The binder covers a largely helical surface of a CoA-binding protein from Bacteroides sp. One side of this surface is rich in positively charged side chains, while the other mixes hydrophobic and polar residues, with acidic ones in neighbouring loops. The binder is a 94-residue miniprotein that meets it with its second and third helices.

Target sequence: MGKMLVLGAAENPDRYSCKAVKALDRNSYDVVAVGFRPGFIKHIEILDGMPELEDVDTVLLYMGEKKQTEFYDYIIGLKPRRVIFNPGAENPELLEILKKKGIQVVKDCALIMINTDSF

Starting binder: NEKAQRAINKIEEVKRDALAGLLDKEKMREYAFQVKDLLHAYFGGGDREHAVAELMLVEKIFDLVDDIDTIGPEEAASRLDFMINFLRKFAANQ

This is the structural model for those sequences.
């Protein structure tokens, strides 16, 4: 299985993006964390900007609609199988763009999906 | 419920080891996966309320893995008691 990209990762353990990175890692997914502040989640570095990545299966969005706008071309260029809009990251505009390009879109909490084996 | 009781029994085992000073990060991680599996055996296949409860408890046990080297035995036991009490109340209301 390809990489799981968490966009909007934060080091603060109370943030759901931090919990998602940890949950993906403990379930043996190949997780990449990208965020807006430097830091580490366990051994995983939070990367800045738009790193070049290959073999991205799923993009998990943990940032608001306004911040997503600059990432549209980046996300599309990754050609993921799936993009998950977590609570607070809902974005009808990007969702429709992704659907037209044949990318699976999910509006759900990734943590629940991981913990109920529906991920 | 027998599955809920199995999860409770495992969490009580973790609590005994915590109070005895027998937990390091590696041992706590092993326990956390055992607890996770038992919680899923009880909560799995349930409605959204079950899924949210399962998530909360799983996150709480893995938070304990992260914190075990920095908290004292009484704090670890308190967190585990919270999980036990929650699970008992949840099962009683089903």
């Amino acid at each position: 299985m390809g990489k799981m990209l968490v966009l909007g990762a934060a080091e603060n353990p109370d943030r759901y993006s931090c919990k998602a990175v940890k949950a993906l890692d403990r379930n043996s997914y190949d997780v990449v964390a990208v965020g807006f502040r430097p830091g580490f989640i366990k051994h995983i570095e939070i990367l800045d900007g738009m790193p070049e990545l290959e073999d991205v299966d799923t993009v998990l969005l943990y940032m608001g609609e306004k911040k997503q706008t600059e990432f549209y071309d980046y996300i599309i260029g990754l050609k993921p199988r799936r993009v998950i809009f977590n609570p607070g990251a809902e974005n009808p505009e990007l969702l429709e763009i992704l659907k037209k390009k044949g990318i699976q879109v999910v509006k759900d909490c990734a943590l629940i999906m991981i913990n109920t084996d529906s991920f | 419920n027998e599955k809920a009781q199995r999860a409770i029994n495992k969490i009580e085992e973790v609590k005994r080891d915590a109070l005895a000073g027998l937990l390091d990060k590696e041992k706590m991680r092993e326990y956390a996966f055992q607890v996770k599996d038992l919680l899923h055996a009880y909560f799995g296949g349930g409605d959204r309320e079950h899924a949210v409860a399962e998530l909360m408890l799983v996150e709480k046990i893995f938070d304990l893995v992260d914190d075990i080297d920095t908290i004292g035995p009484e704090e670890a036991a308190s967190r585990l008691d919270f999980m036990i009490n929650f699970l008992r109340k949840f099962a009683a209301n089903q």

The target's basic side includes Lys19, Lys22, Arg26 and Lys42. Its mixed side includes the helical residues Leu111, Ile112, Asn115 and Thr116, flanked by Asp108 and Asp117. All structures here are computed, and the effect of each edit is inferred from prediction rather than measured. Every variant carries one edit to the binder and is compared with the reference, meaning the best design up to that point.

## Variant 1: Arg29 to Glu

The binder's Arg29, on helix 2, lies near the target's Lys42, placing two positive charges close together. Changing it to Glu gives a predicted gain, and this variant becomes the reference. Glu29 makes no lasting contact with the target, so the benefit probably comes from removing repulsion and offering a more suitable charge to a basic surface.

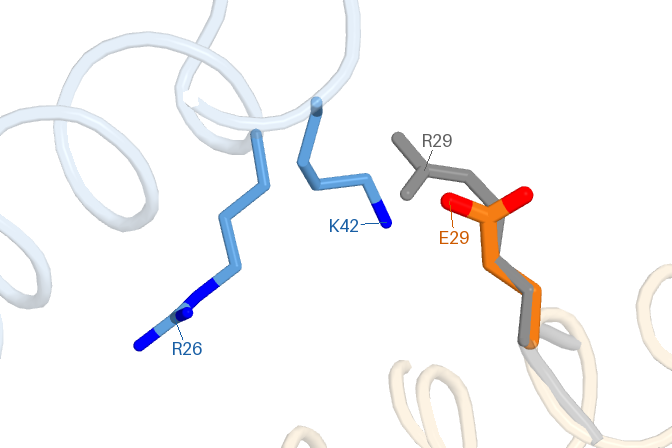
Arg29 to Glu near the target's Arg26 and Lys42, with the old side chain in gray, the new one in orange and target residues in blue. Only one of the repeated predictions is pictured each time, with dashes for its possible hydrogen bonds; some don't hold up in repeat predictions, and the text doesn't count them.

## Variant 2: Glu12 to Gln

On binder helix 1, Glu12 has no stable contact with the target. With Gln in its place, predicted binding is essentially unchanged, and the reference stays. Gln12 also remains out of contact, which suggests that charge here matters little to the interface.

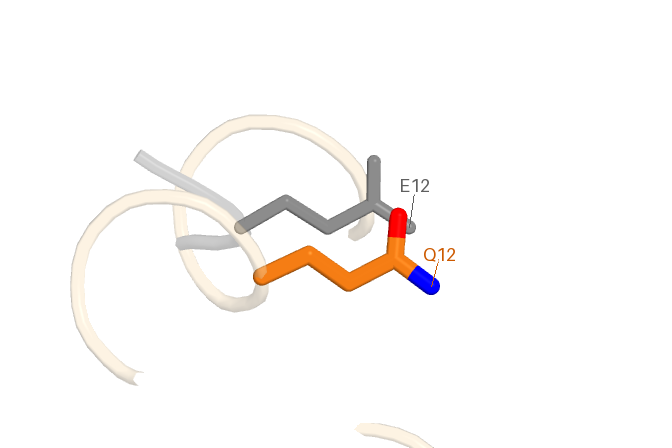
Glu12 to Gln, with no target residue near enough to be drawn.

## Variant 3: Asp66 to Thr

Asp66, on binder helix 3, forms a salt bridge with the target's Lys22. The edit to Thr is predicted to weaken binding greatly and is dropped. The variant cannot be placed on the target with confidence, so its contacts are unknown. A neutral Thr cannot form a salt bridge, and losing that charge pair is the likely cause.

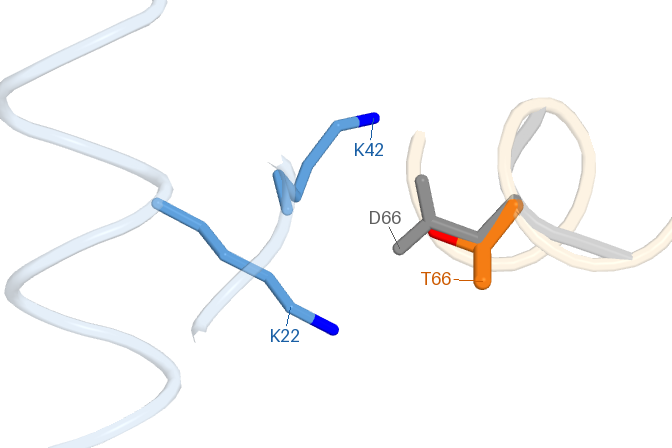
Asp66 to Thr, with the variant laid onto the earlier design's pose beside the target's Lys22 and Lys42.

## Variant 4: Arg48 to Leu

The binder's Arg48, on helix 3, pairs with the target's Asp108. Substituting Leu brings a large predicted loss, and Arg is kept. No reliable bound arrangement emerges. Leu has neither the charge nor the reach of Arg, so this end of the interface probably loses an anchor.

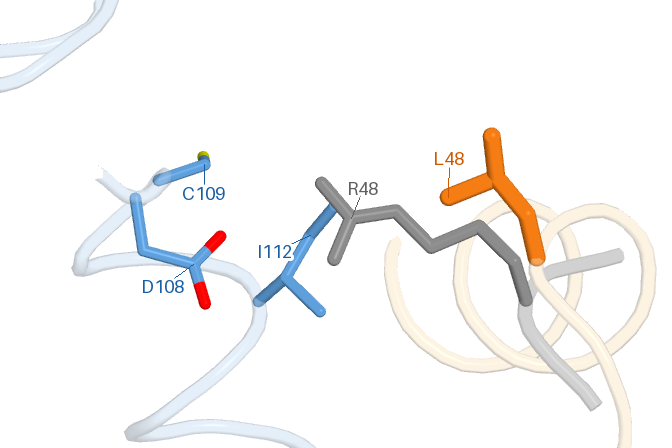
Arg48 to Leu beside the target's Asp108, Cys109 and Ile112.

## Variant 5: Lys36 to Val

Lys36, on binder helix 2, only brushes the target's Asn27 and Asn115. The Val variant is a much poorer predicted binder and is set aside. Its position on the target is uncertain, and the faint contacts of Lys36 do not explain so large an effect. The positive charge or flexibility of Lys may matter more than they suggest.

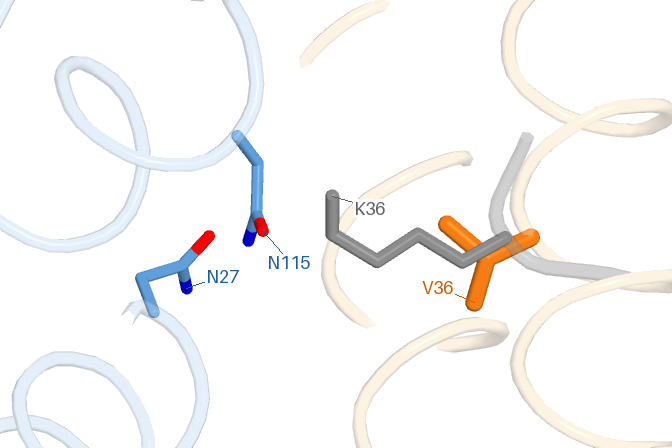
Lys36 to Val near the target's Asn27 and Asn115.

## Variant 6: Glu54 to Gln

Glu54, on binder helix 3, makes only glancing contact with the target's Asn115 and Thr116. Replacing it with Gln is predicted to strengthen binding, and the edit joins Glu29 in the reference. Gln54 forms a hydrogen bond to the backbone of Asn115. The two side chains are nearly the same shape, but an amide can donate a hydrogen bond to a backbone carbonyl and a charged carboxylate cannot, which plausibly accounts for the gain.

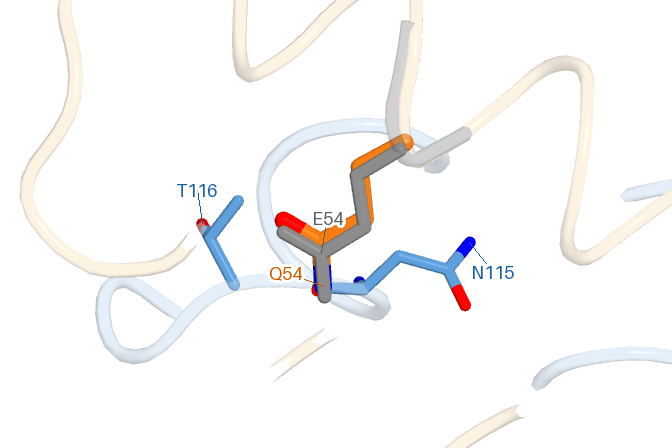
Glu54 to Gln beside the target's Asn115 and Thr116.

## Variant 7: Lys36 to Trp

In the current reference, the binder's Lys36 just grazes the target's Asn27. With Trp here, the design is predicted to bind far more weakly, so Lys stays. No trustworthy complex is obtained. Since both the small Val and the large Trp fare badly, bulk alone is an unlikely explanation, and the lost charge is a common factor.

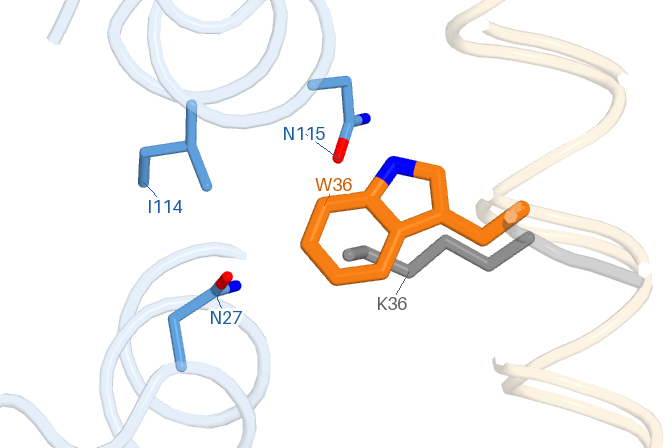
Lys36 to Trp near the target's Asn27, Ile114 and Asn115.

## Variant 8: Glu59 to Gln

Glu59, on binder helix 3, makes a salt bridge with the target's Arg26. Changing it to Gln causes a large predicted loss, and the edit is not kept. Gln59 still reaches Arg26, now through a neutral hydrogen bond. That appears to be a poor substitute for the charge pair, with no other new contact to compensate.

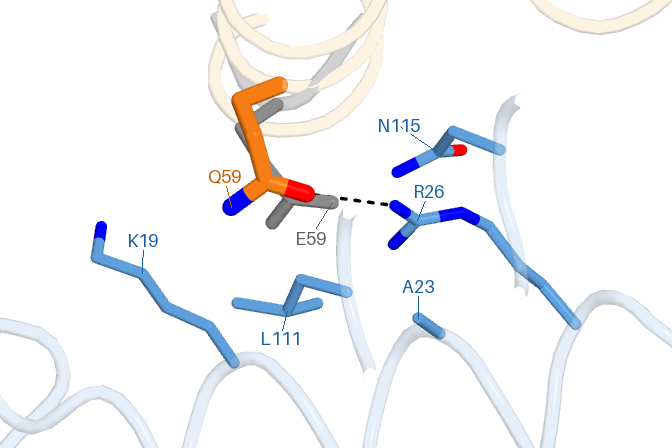
Glu59 to Gln among the target's Lys19, Ala23, Arg26, Leu111 and Asn115.

## Variant 9: Glu59 to Leu

The binder's Glu59, still paired with the target's Arg26, is this time changed to Leu. Predicted binding holds about level, and the reference retains Glu. Leu59 gives up the salt bridge and rests against the target's Lys19, whose side chain has a long hydrocarbon stem. Negative charge is therefore not essential here: hydrophobic packing seems able to make up for it where the polar Gln could not.

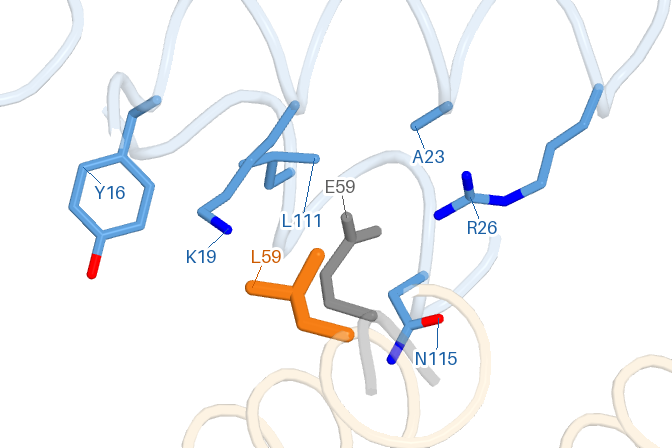
Glu59 to Leu among the target's Tyr16, Lys19, Ala23, Arg26, Leu111 and Asn115.

## Variant 10: Val58 to Leu

Val58, on binder helix 3, sits against the target's Asn115. The Leu variant is predicted to bind much more weakly and is discarded. How it would sit on the target is unresolved. Leu is just as hydrophobic but one carbon larger and differently branched, so the result hints at a snug fit with little spare room.

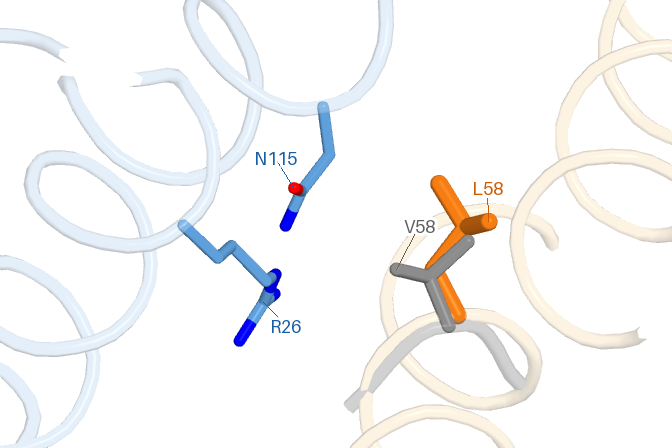
Val58 to Leu beside the target's Arg26 and Asn115.

## Variant 11: Phe62 to Glu

The ring of the binder's Phe62, on helix 3, lies against the target's Arg26. Glu at this position produces a steep predicted loss, and Phe remains. The variant has no dependable docked position. Although Glu could in principle pair with Arg, it lacks the broad aromatic face that can shelter an arginine and attract its charge, and that face is probably what counts here.

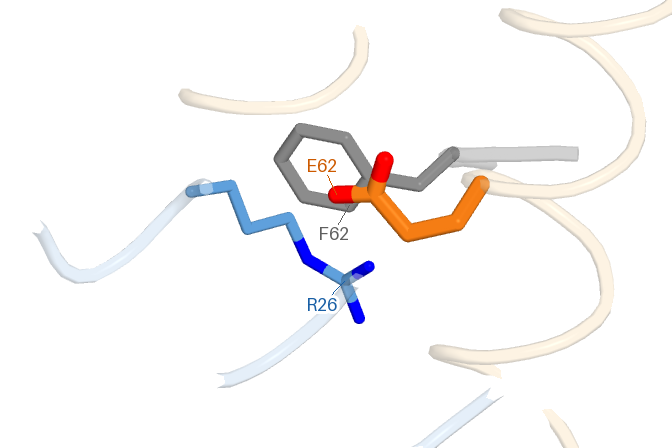
Phe62 to Glu beside the target's Arg26.

## Variant 12: Val58 to Tyr

The binder's Val58, in contact with the target's Asn115, is now replaced by Tyr. This variant is a far poorer predicted binder, leaving the reference as it is. Again the complex cannot be modelled with confidence. Both Leu and Tyr are larger than Val, consistent with a space too tight for extra bulk.

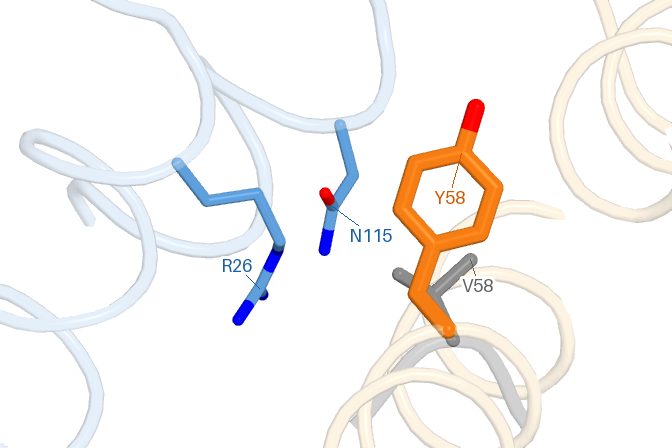
Val58 to Tyr beside the target's Arg26 and Asn115.

## Variant 13: Arg48 to Tyr

In the present reference, the binder's Arg48 both pairs with the target's Asp108 and leans on its Ile112. The edit to Tyr is predicted to weaken binding and is not carried forward. Tyr48 keeps the contact with Ile112 but loses the salt bridge, and elsewhere the binder's Phe33 loses its packing against the target's Arg26. The retained contact may explain why the loss is milder than with Leu, but both results point to the value of the positive charge.

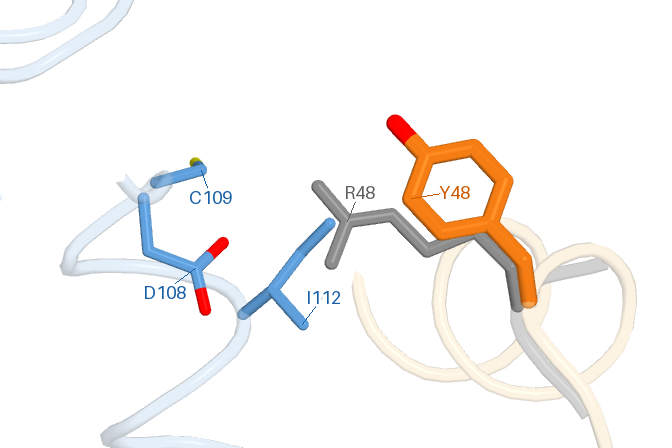
Arg48 to Tyr beside the target's Asp108, Cys109 and Ile112.

## Variant 14: Lys36 to Tyr

The binder's Lys36, lightly touching the target's Asn27, is changed to Tyr. A large predicted loss follows, and Lys is retained. The binding arrangement is too uncertain to interpret. Val, Trp and Tyr all lack the charge and long flexible chain of Lys, though these results cannot separate the two properties.

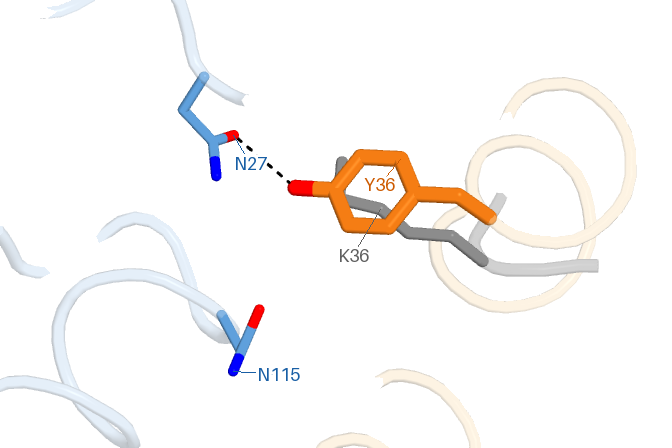
Lys36 to Tyr near the target's Asn27 and Asn115.

## Variant 15: Leu55 to Ser

Leu55, on binder helix 3, makes hydrophobic contact with the target's Leu111 and Ile112. With Ser in its place, the design is predicted to bind much more tightly and becomes the reference. Ser55 still touches Ile112 and adds a hydrogen bond to the target's Asn115.

Contacts also appear elsewhere. The binder's Lys36 forms a salt bridge with the target's Asp117, Gln54 packs against the target's Thr116, and Glu59 meets the target's Leu111. The smaller side chain may let the two surfaces settle closer together, so the gain is probably shared among several contacts. The new salt bridge also suggests a use for the charge at position 36, although it was absent from the earlier references.

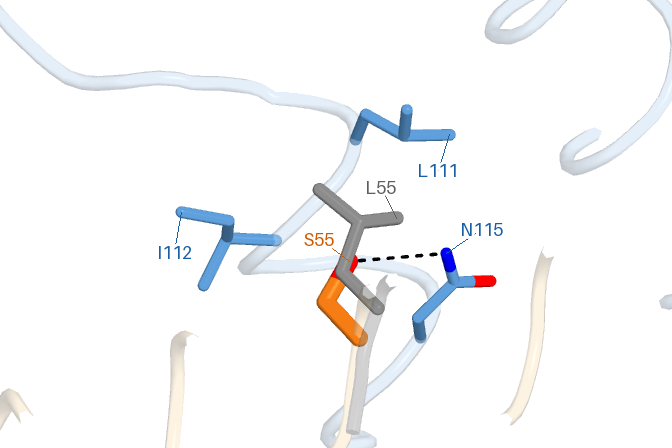
Leu55 to Ser beside the target's Leu111, Ile112 and Asn115.

## Variant 16: Ala18 to Phe

Ala18, on binder helix 1, has no persistent contact with the target. The edit to Phe makes no appreciable difference to predicted binding and is not adopted. Phe18 does not engage the target either, so its added hydrophobic surface seems to go unused. The hydrogen bond from the binder's Gln54 to the backbone of the target's Asn115 disappears in this model, without an evident cost.

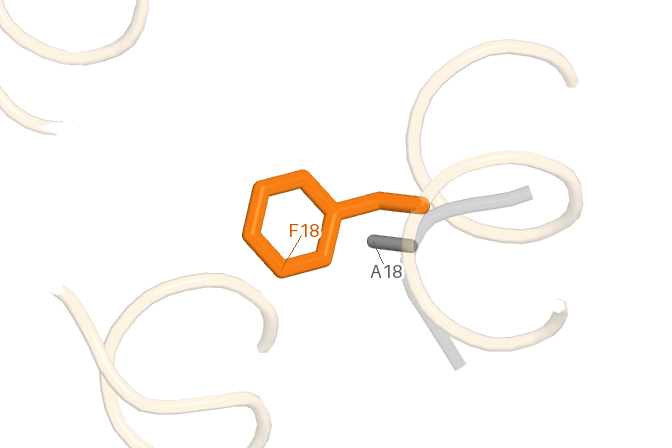
Ala18 to Phe, with no target residue within drawing distance.

## The resulting design

The best design is variant 15, which combines Arg29 to Glu, Glu54 to Gln and Leu55 to Ser. It is predicted to bind far more tightly than the starting binder, and its interface is modelled with confidence.

Final binder: NEKAQRAINKIEEVKRDALAGLLDKEKMEEYAFQVKDLLHAYFGGGDREHAVAQSMLVEKIFDLVDDIDTIGPEEAASRLDFMINFLRKFAANQ

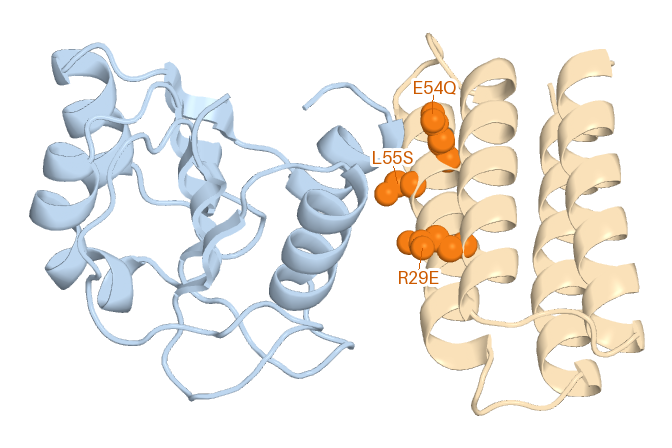
The whole final complex, with the target in pale blue, the binder in pale orange and the side chains that differ from the start as orange spheres.

## What the predictions favor

On the target's basic side, the predictions favor acidic and aromatic partners. The binder's Asp66 pairs with the target's Lys22, while its Phe33, Phe62 and Glu59 gather around the target's Arg26. Position 59 accepts Leu about as well as Glu, but not Gln. Near the target's Lys42, binder position 29 does better with Glu than with Arg.

On the mixed side, the predictions favor long, positively charged side chains at the edges, with the binder's Arg48 reaching the target's Asp108 and its Lys36 reaching Asp117. Between them, the target's Asn115 is a hub for the binder's Gln54, Ser55, Val58 and Glu59. This spot suits an amide at position 54, a small hydrogen-bonding residue at 55 and a compact hydrophobic one at 58.

The changes to avoid are removing the charges at binder positions 36, 48 and 66, trading the ring at 62 for an acid, and adding bulk at 58. The edits tried on helix 1, away from the target, offer no predicted benefit.